The target is a DUF6985 domain-containing protein from Lactococcus, possibly a single domain of it. Its binding site spans several strands and the neighboring loops and helices, mixing hydrophobic and charged side chains. The binder is a nanobody.

Target sequence: MENKVFGDVQFDYGWKTNLEFEFLGTVFFLVVNAKSYFEDEGITENQENAYTYFLQNRVEIQKKIENILLNSVSLQSKNRFTPNCLLIERDGKMGILFDDKADLDNGIVVTIIPELKILTQDEYL

Starting nanobody: QLQLVESGGGLVQAGGSMRLSCAASRNIGRSGEGWHRQAPGKQRELVAKISKNEAHQADSVKGRFTISRDNTKNTVYLQMNSLKVEDTAVYYCAALRYSREKLYWGQGTQVTVSS

Modelled complex:
């Protein structure tokens, strides 16, 4: 499927594409997931607007995410958090999901919309 | 790593009911869990999936199959009612971890519906 904002997307428990994202000096390849339960639900206008906002502000968003993590949690090493997914909810709420090497059974989300906040993945998902 | 183990399959007569279980070695409520099936010589197809707040079934099983989850047991269920011979397949539990972007599969459990 081709979407005018996301480009070419594949359905696999959501509409997925890829994005480069720099975090703490390292470039990662994120999965961008426009959340959808079934293929026939498509991508919402709110999801398109959220991703457009992210792309237009990606350097600012990156720096804000780095700052909140550096100020709010103890980093036992530079590699504690690994960003994997930009998840965009049906209503346009979005955040970046991180693996946490200090908690392999959980992880964190740094939300971007509606506000910048750190949550555990159990709290957010 | 997340491991999924299906159980509850077996032989059942047409019109009967059966409940499949999928036990996870870790938390499974983070993203999407689903049941798929594969009949001999056919492609694997999605049967039902569940997220945090919603459950959906494929059209072919709508009204007959219900997916549910017990987070205290890290277990996903598939209640199958009004079973038909065409429901005969290996049933697989699957879970998507968004942070890993990896779909995890169980080994499968055989369901055989006899006339």
């Amino acid at each position: 499927m081709e979407n005018k904002v996301f480009g070419d997307v594949q359905f696999d428990y959501g509409w997925k594409t890829n994005l480069e994202f720099e975090f703490l000096g390292t470039v990662f390849f994120l999965v961008v997931n426009a959340k959808s339960y079934f293929e026939d639900e498509g991508i919402t206008e709110n999801q398109e607007n959220a991703y457009t906002y992210f792309l237009q502000n990606r350097v600012e968003i990156q720096k804000k995410i780095e700052n909140i993590l550096l100020n709010s949690v103890s980093l036992q090493s530079k590699n504690r958090f690994t960003p994997n997914c930009l998840l965009i909810e049906r209503d346009g709420k979005m955040g970046i999901l991180f693996d946490d090497k200090a908690d392999l059974d959980n992880g964190i989300v740094v939300t971007i919309i509606p506000e910048l906040k750190i949550l555990t993945q159990d709290e957010y998902l | 790593q997340l491991q999924l183990v299906e159980s509850g399959g077996g032989l059942v007569q047409a019109g009967g009911s059966m409940r499949l279980s999928c036990a996870a070695s870790r938390n499974i409520g983070r993203s999407g869990e689903g049941w798929h099936r594969q009949a001999p010589g056919k492609q694997r197809e999605l049967v039902a999936k569940i997220s945090k707040n919603e459950a959906h079934q494929a059209d072919s099983v709508k009204g007959r199959f219900t997916i549910s989850r017990d987070n205290t047991k890290n277990t996903v269920y598939l209640q199958m009612n009004s079973l038909k011979v065409e429901d005969t397949a290996v049933y697989y539990c699957a879970a998507l971890r968004y942070s890993r972007e990896k779909l995890y599969w169980g080994q499968g459990t055989q369901v055989t519906v006899s006339s």

Nothing is measured in a laboratory: the structures and the effect of each substitution are computed. Residues are numbered sequentially along each chain and belong to the nanobody unless assigned to the target. Each variant is made from, and compared with, the current lead, initially the starting design.

## Variant 1: L96Q/R100V

Predicted binding is weaker with L96Q/R100V in CDR3. Originally, L96 rests against target Y13, while R100 forms a salt bridge with target D99. Glutamine makes the first position polar and valine uncharges the second. Either could matter, but the variant has no reliable pose to inspect.

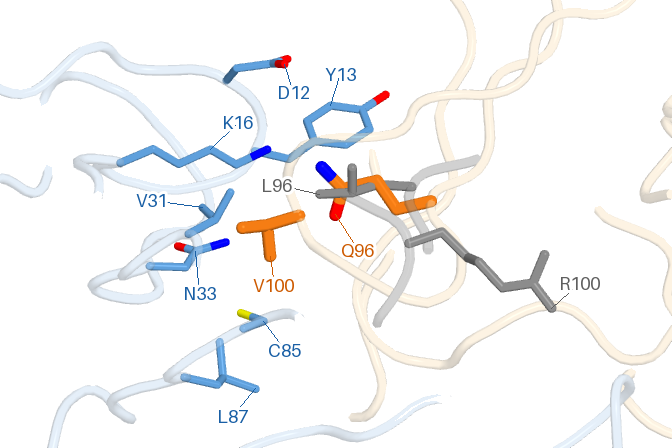
L96Q/R100V is laid onto the earlier pose near target Y13 and K16, with old side chains gray, new ones orange and target residues blue. The close-ups each come from a single predicted structure, whose polar contacts are dashed; the description keeps to bonds found in a majority of the models.

## Variant 2: S99R

S99R, also in CDR3, is computed to be unfavorable. Serine hydrogen-bonds to target D99 and Q121, and the much longer arginine may not fit that arrangement. Its own placement is uncertain.

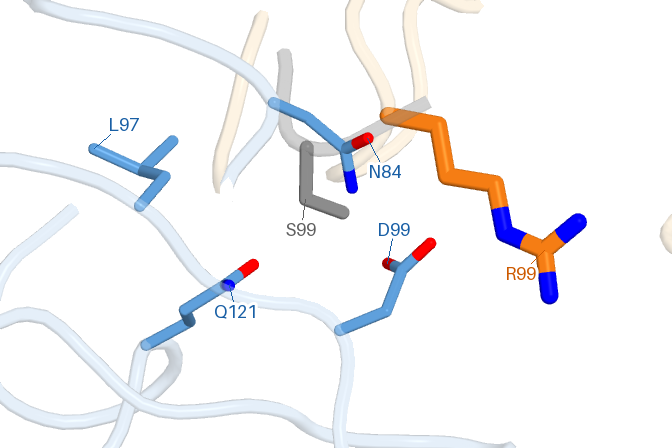
S99R is laid onto the earlier pose beside target N84, D99 and Q121.

## Variant 3: R30T/E101Q

R30T/E101Q is predicted to be tolerated, without displacing the current lead. In CDR1, position 30 trades polar contacts with target D105, N106 and D122 for packing against target L125 and a hydrogen bond to its backbone. In CDR3, Q101 replaces a salt bridge to target K16 with hydrogen bonds to target K16 and N33. The new contacts may offset the lost ones.

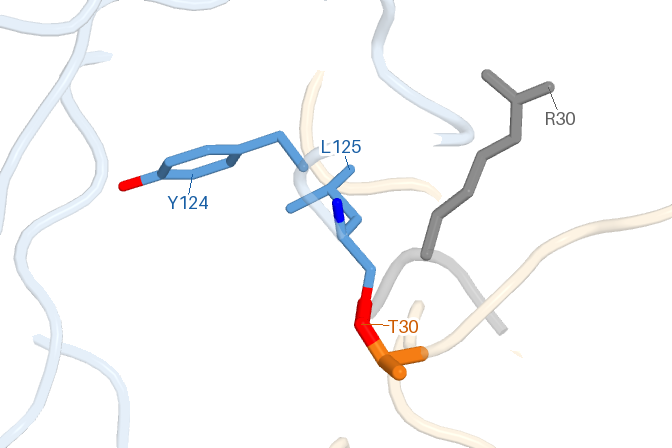
R30T appears near target Y124 and L125, with the old binder laid onto the new pose.

## Variant 4: E33D/L96N

With E33D/L96N, the nanobody is less likely to bind, by the model, and cannot be placed confidently. E33 in CDR1 has no steady target partner, so suspicion falls on putting polar asparagine where leucine meets target Y13. An indirect effect of E33D remains possible.

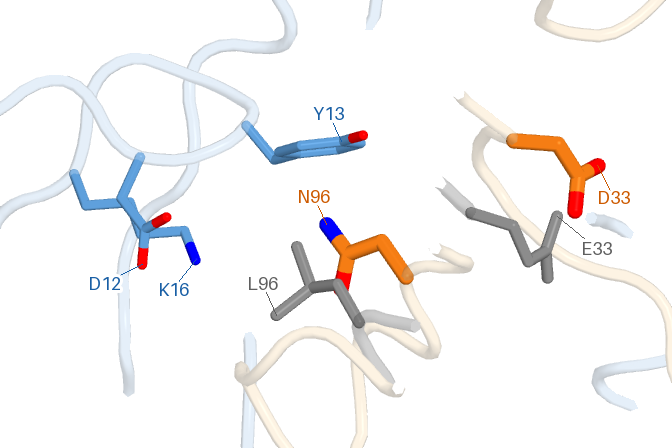
E33D/L96N is shown with target D12, Y13 and K16.

## Variant 5: R30T/Y98L

R30T/Y98L is predicted to be damaging and leaves the pose unresolved. Y98 in CDR3 normally lies against target L87, L97 and L125. Since R30T is tolerated in variant 3, the likelier explanation is that leucine covers this hydrophobic patch less well than a broad ring.

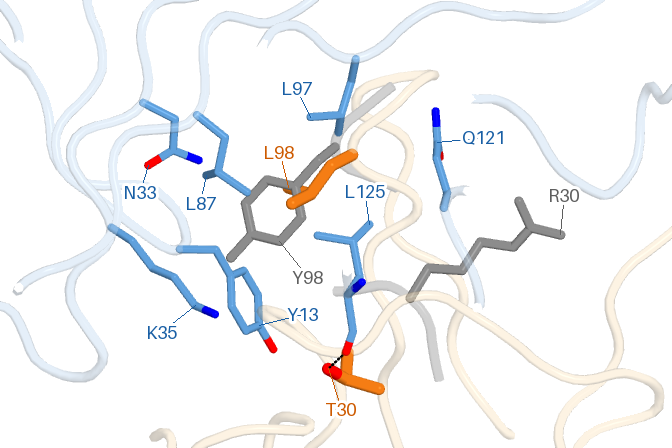
R30T/Y98L is shown with target L87, L97 and L125.

## Variant 6: R30T/G32D/H56A/E101Q

Predicted binding is stronger with R30T/G32D/H56A/E101Q, which becomes the current lead. Where G32 in CDR1 only grazes target Y13, aspartate packs against it and forms a salt bridge with target K35. A56 in CDR2 retains histidine's contacts with target Y37 and F38, T30 shifts to target L125, and Q101 makes only glancing contacts. The new charge pair plausibly explains the gain, although G32D is not tested alone.

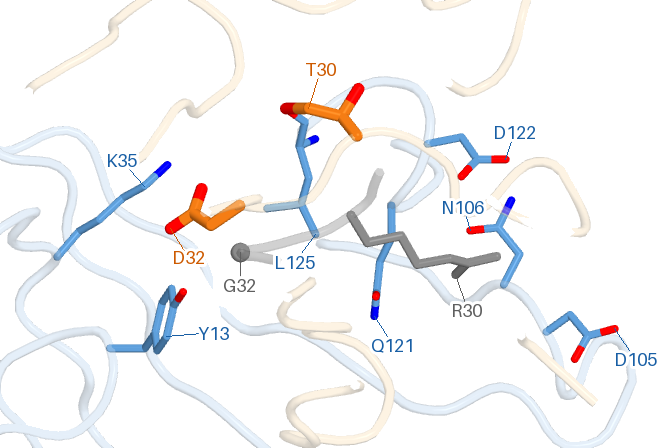
R30T and G32D are shown with target Y13, K35 and L125.

## Variant 7: N53D/S99R

N53D/S99R is computed to be unfavorable, and no dependable pose emerges. N53 in CDR2 has no stable contact to lose, whereas the S99 backbone bonds to target Q121. Variant 2 points toward arginine as the cause, but the added negative charge may contribute.

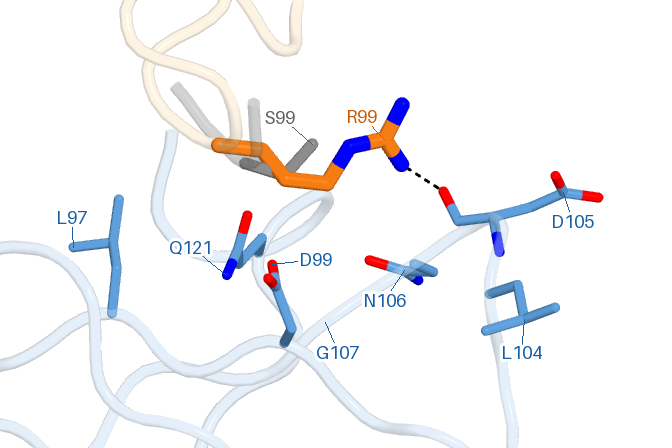
S99R is shown among target D99, L104 and Q121.

## Variant 8: L96F/S99R

Predicted binding is about unchanged with L96F/S99R, so neither substitution is kept. Phenylalanine preserves the contact with target Y13. R99 packs against target Q121 instead of bonding to it, and forms hydrogen bonds with target N84 and the backbone of target L104. Arginine can apparently be accommodated in some settings.

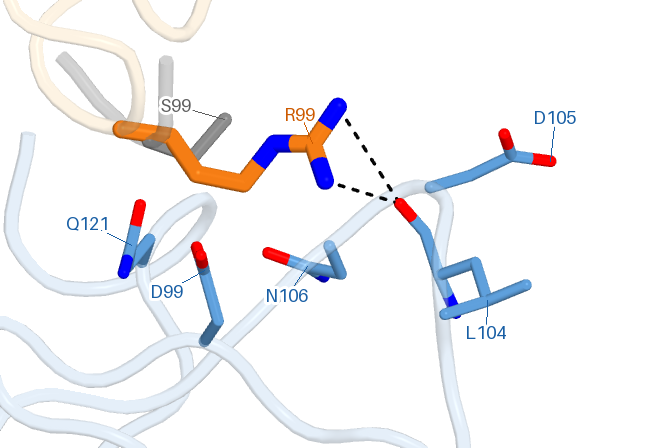
S99R is shown beside target L104, D105 and Q121.

## Variant 9: S51D/E54G

S51D/E54G in CDR2 is predicted to be highly advantageous and is carried forward. S51 simply rests against target Y37; aspartate keeps that contact, hydrogen-bonds to the tyrosine and adds a salt bridge to target K35. G54 bonds to target Y37 through its backbone, replacing glutamate's side-chain contacts, and N53 gains a bond to target E89.

Target K35 now has two acidic partners, D32 and D51. That pairing may drive the gain, though glycine's flexibility could also help the loop settle.

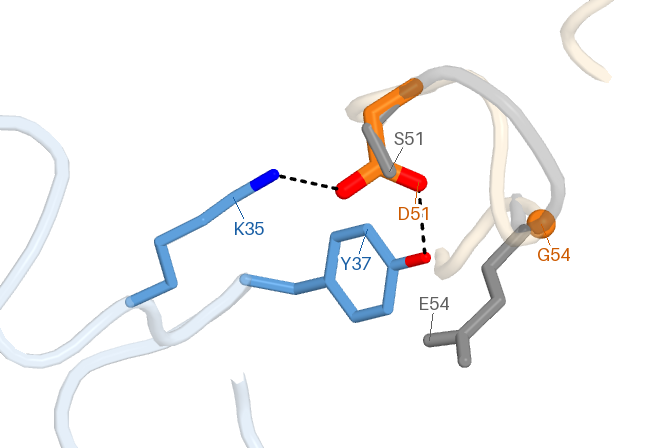
S51D/E54G is shown with target K35 and Y37.

## Variant 10: D32Y/D51E

Predicted binding is far weaker with D32Y/D51E. Both partners of target K35 change: tyrosine removes one charge, and glutamate carries the other on a longer arm. Disrupted salt bridges are a reasonable inference, but no trustworthy pose confirms it.

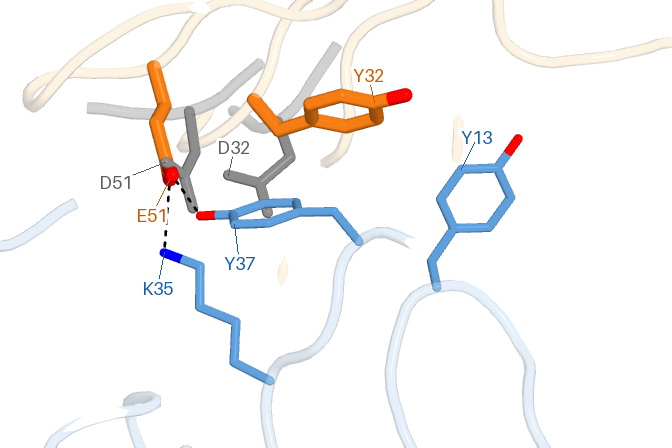
D32Y/D51E is shown with target Y13, K35 and Y37.

## Variant 11: Q101Y

Q101Y makes the nanobody more likely to bind, by the model, and joins the current lead. Glutamine bonds to target K16 and touches target V31. Tyrosine lies across target K16, V31 and C85 and hydrogen-bonds to target N33. A ring with a polar tip seems well suited to this mixed surface. Elsewhere, R97 gains a salt bridge to target D105, and the G34 and Y98 backbones bond to target Y13 and N84, respectively.

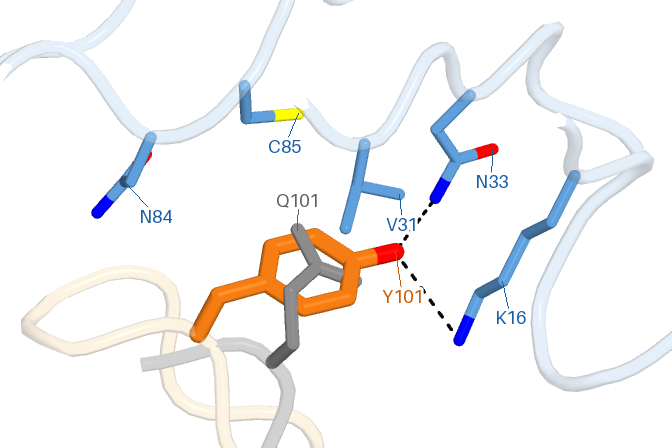
Q101Y is shown with target K16, V31, N33 and C85.

## Variant 12: L96F/S99R

On this background, L96F/S99R is computed to be strongly unfavorable. Position 96 still meets target Y13, and position 99 still bonds to the backbone of target L104. However, the R97 salt bridge disappears, as do backbone bonds from Y98 and R100 to target N84 and D99. The larger side chains, tolerated in variant 8, appear to disturb the way CDR3 now sits.

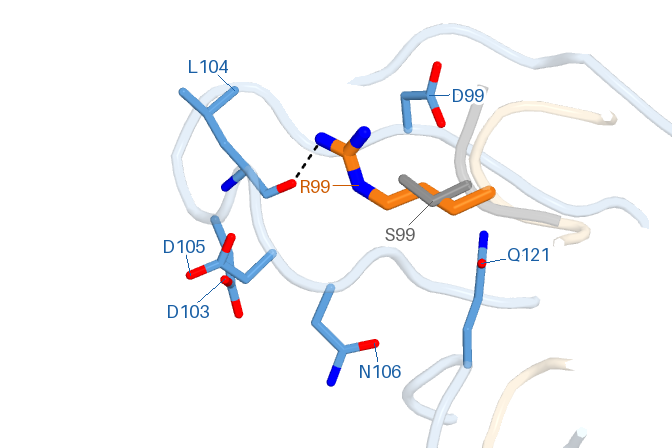
S99R is shown near target D99, L104 and D105.

## Variant 13: Q57Y/L96F

Q57Y/L96F is predicted to be damaging. Position 57 in CDR2 only brushes target F38 with either side chain, and F96 remains against target Y13. Although some contacts form elsewhere, the G34 bond and H36 packing to target Y13 are lost, along with the R97 salt bridge. Crowding by phenylalanine is a possible cause.

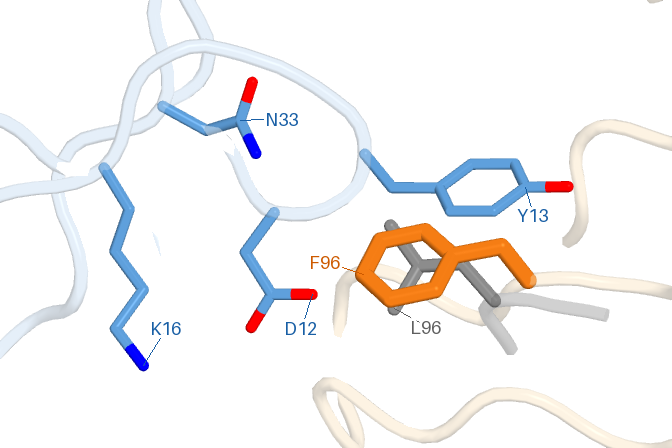
L96F is shown beside target D12 and Y13.

## Variant 14: S99P/R100S

With S99P/R100S, the nanobody is much less likely to bind, by the model. Proline cannot supply serine's hydrogen bond to the backbone of target L104, and it constrains the loop. S100 still hydrogen-bonds to target D99 but lacks arginine's salt bridge and packing. Either substitution could account for the decline.

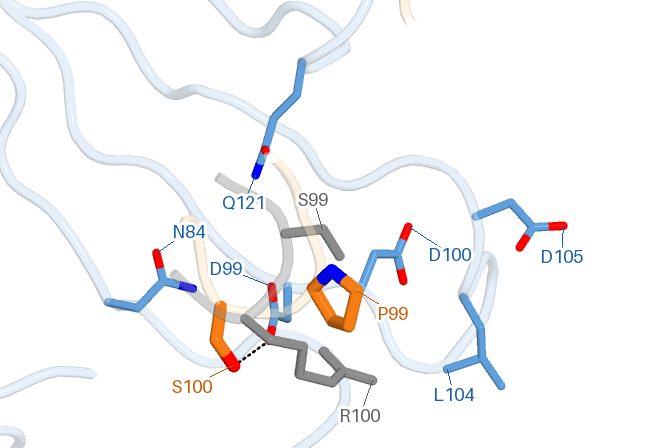
S99P/R100S is shown with target D99 and L104.

## Variant 15: G54Y/A55Y

Predicted binding is weaker after G54Y/A55Y in CDR2. Y54 packs against target Y37 in place of glycine's backbone hydrogen bond, while Y55 loses alanine's faint contact with that ring. N53 also loses its bond to target E89, suggesting that the added bulk reshapes the loop.

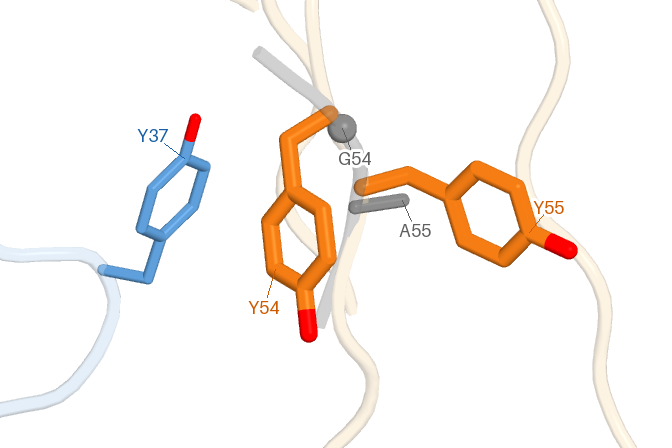
G54Y/A55Y is shown with target Y37.

## Variant 16: A58P/Y98F

A58P/Y98F is predicted to be severely damaging. The contacts do not explain why: position 58 in CDR2 still meets target F38, and F98 retains tyrosine's contacts. Proline's rigidity or the missing hydroxyl could be responsible.

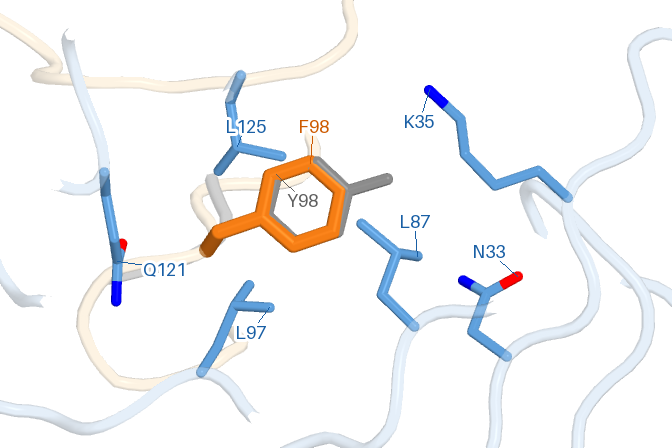
Y98F is shown with target L87, L97 and L125.

## Variant 17: L96F

L96F alone is computed to be unfavorable. Packing against target Y13 persists, but the G34, R97 and Y98 contacts gained in variant 11 vanish, suggesting that the ring displaces its neighbors. The larger decline in variant 12 implies an additional cost from S99R.

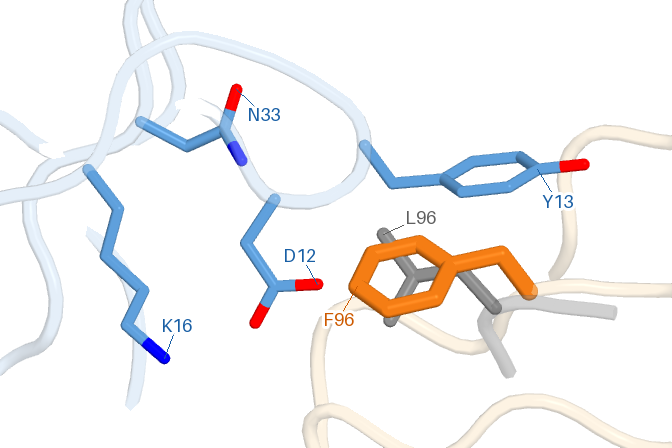
L96F is shown with target Y13, K16 and N33.

## What the target favors

The best design is variant 11, which carries R30T/G32D/S51D/E54G/H56A/E101Y. Its interface is confidently modelled, and its predicted binding is far stronger than that of the starting nanobody.

Final sequence: QLQLVESGGGLVQAGGSMRLSCAASRNIGTSDEGWHRQAPGKQRELVAKIDKNGAAQADSVKGRFTISRDNTKNTVYLQMNSLKVEDTAVYYCAALRYSRYKLYWGQGTQVTVSS

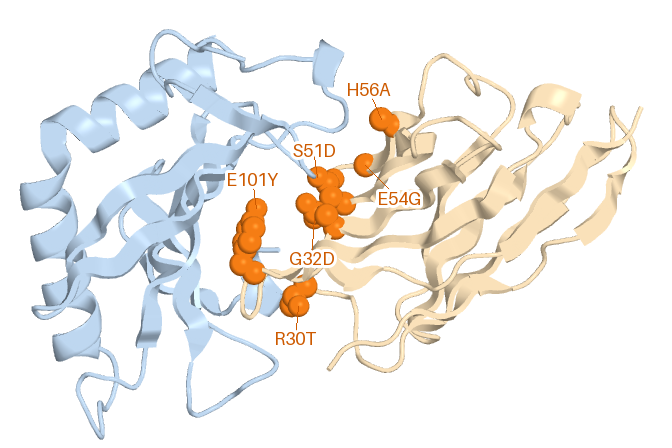
The final complex shows the target in pale blue and the binder in pale orange, with side chains that differ from the start as orange spheres.

The predictions favor aspartates at 32 and 51 around target K35, together with glycine at 54 beside target Y37. In CDR3, they favor tyrosine at 101 over target K16, V31 and C85, and retaining Y98 on the target's leucine patch. Leucine at 96 suits target Y13, small polar S99 reaches the target backbone, and arginines at 97 and 100 complement target D105 and D99.

The changes to avoid, several tested only in pairs, are polar residues or phenylalanine at 96, arginine or proline at 99, bulky rings at 54 and 55, A58P/Y98F, and replacement of R100 or the aspartate pair. By the model, a side chain must both suit its own partner and leave the surrounding loop contacts intact.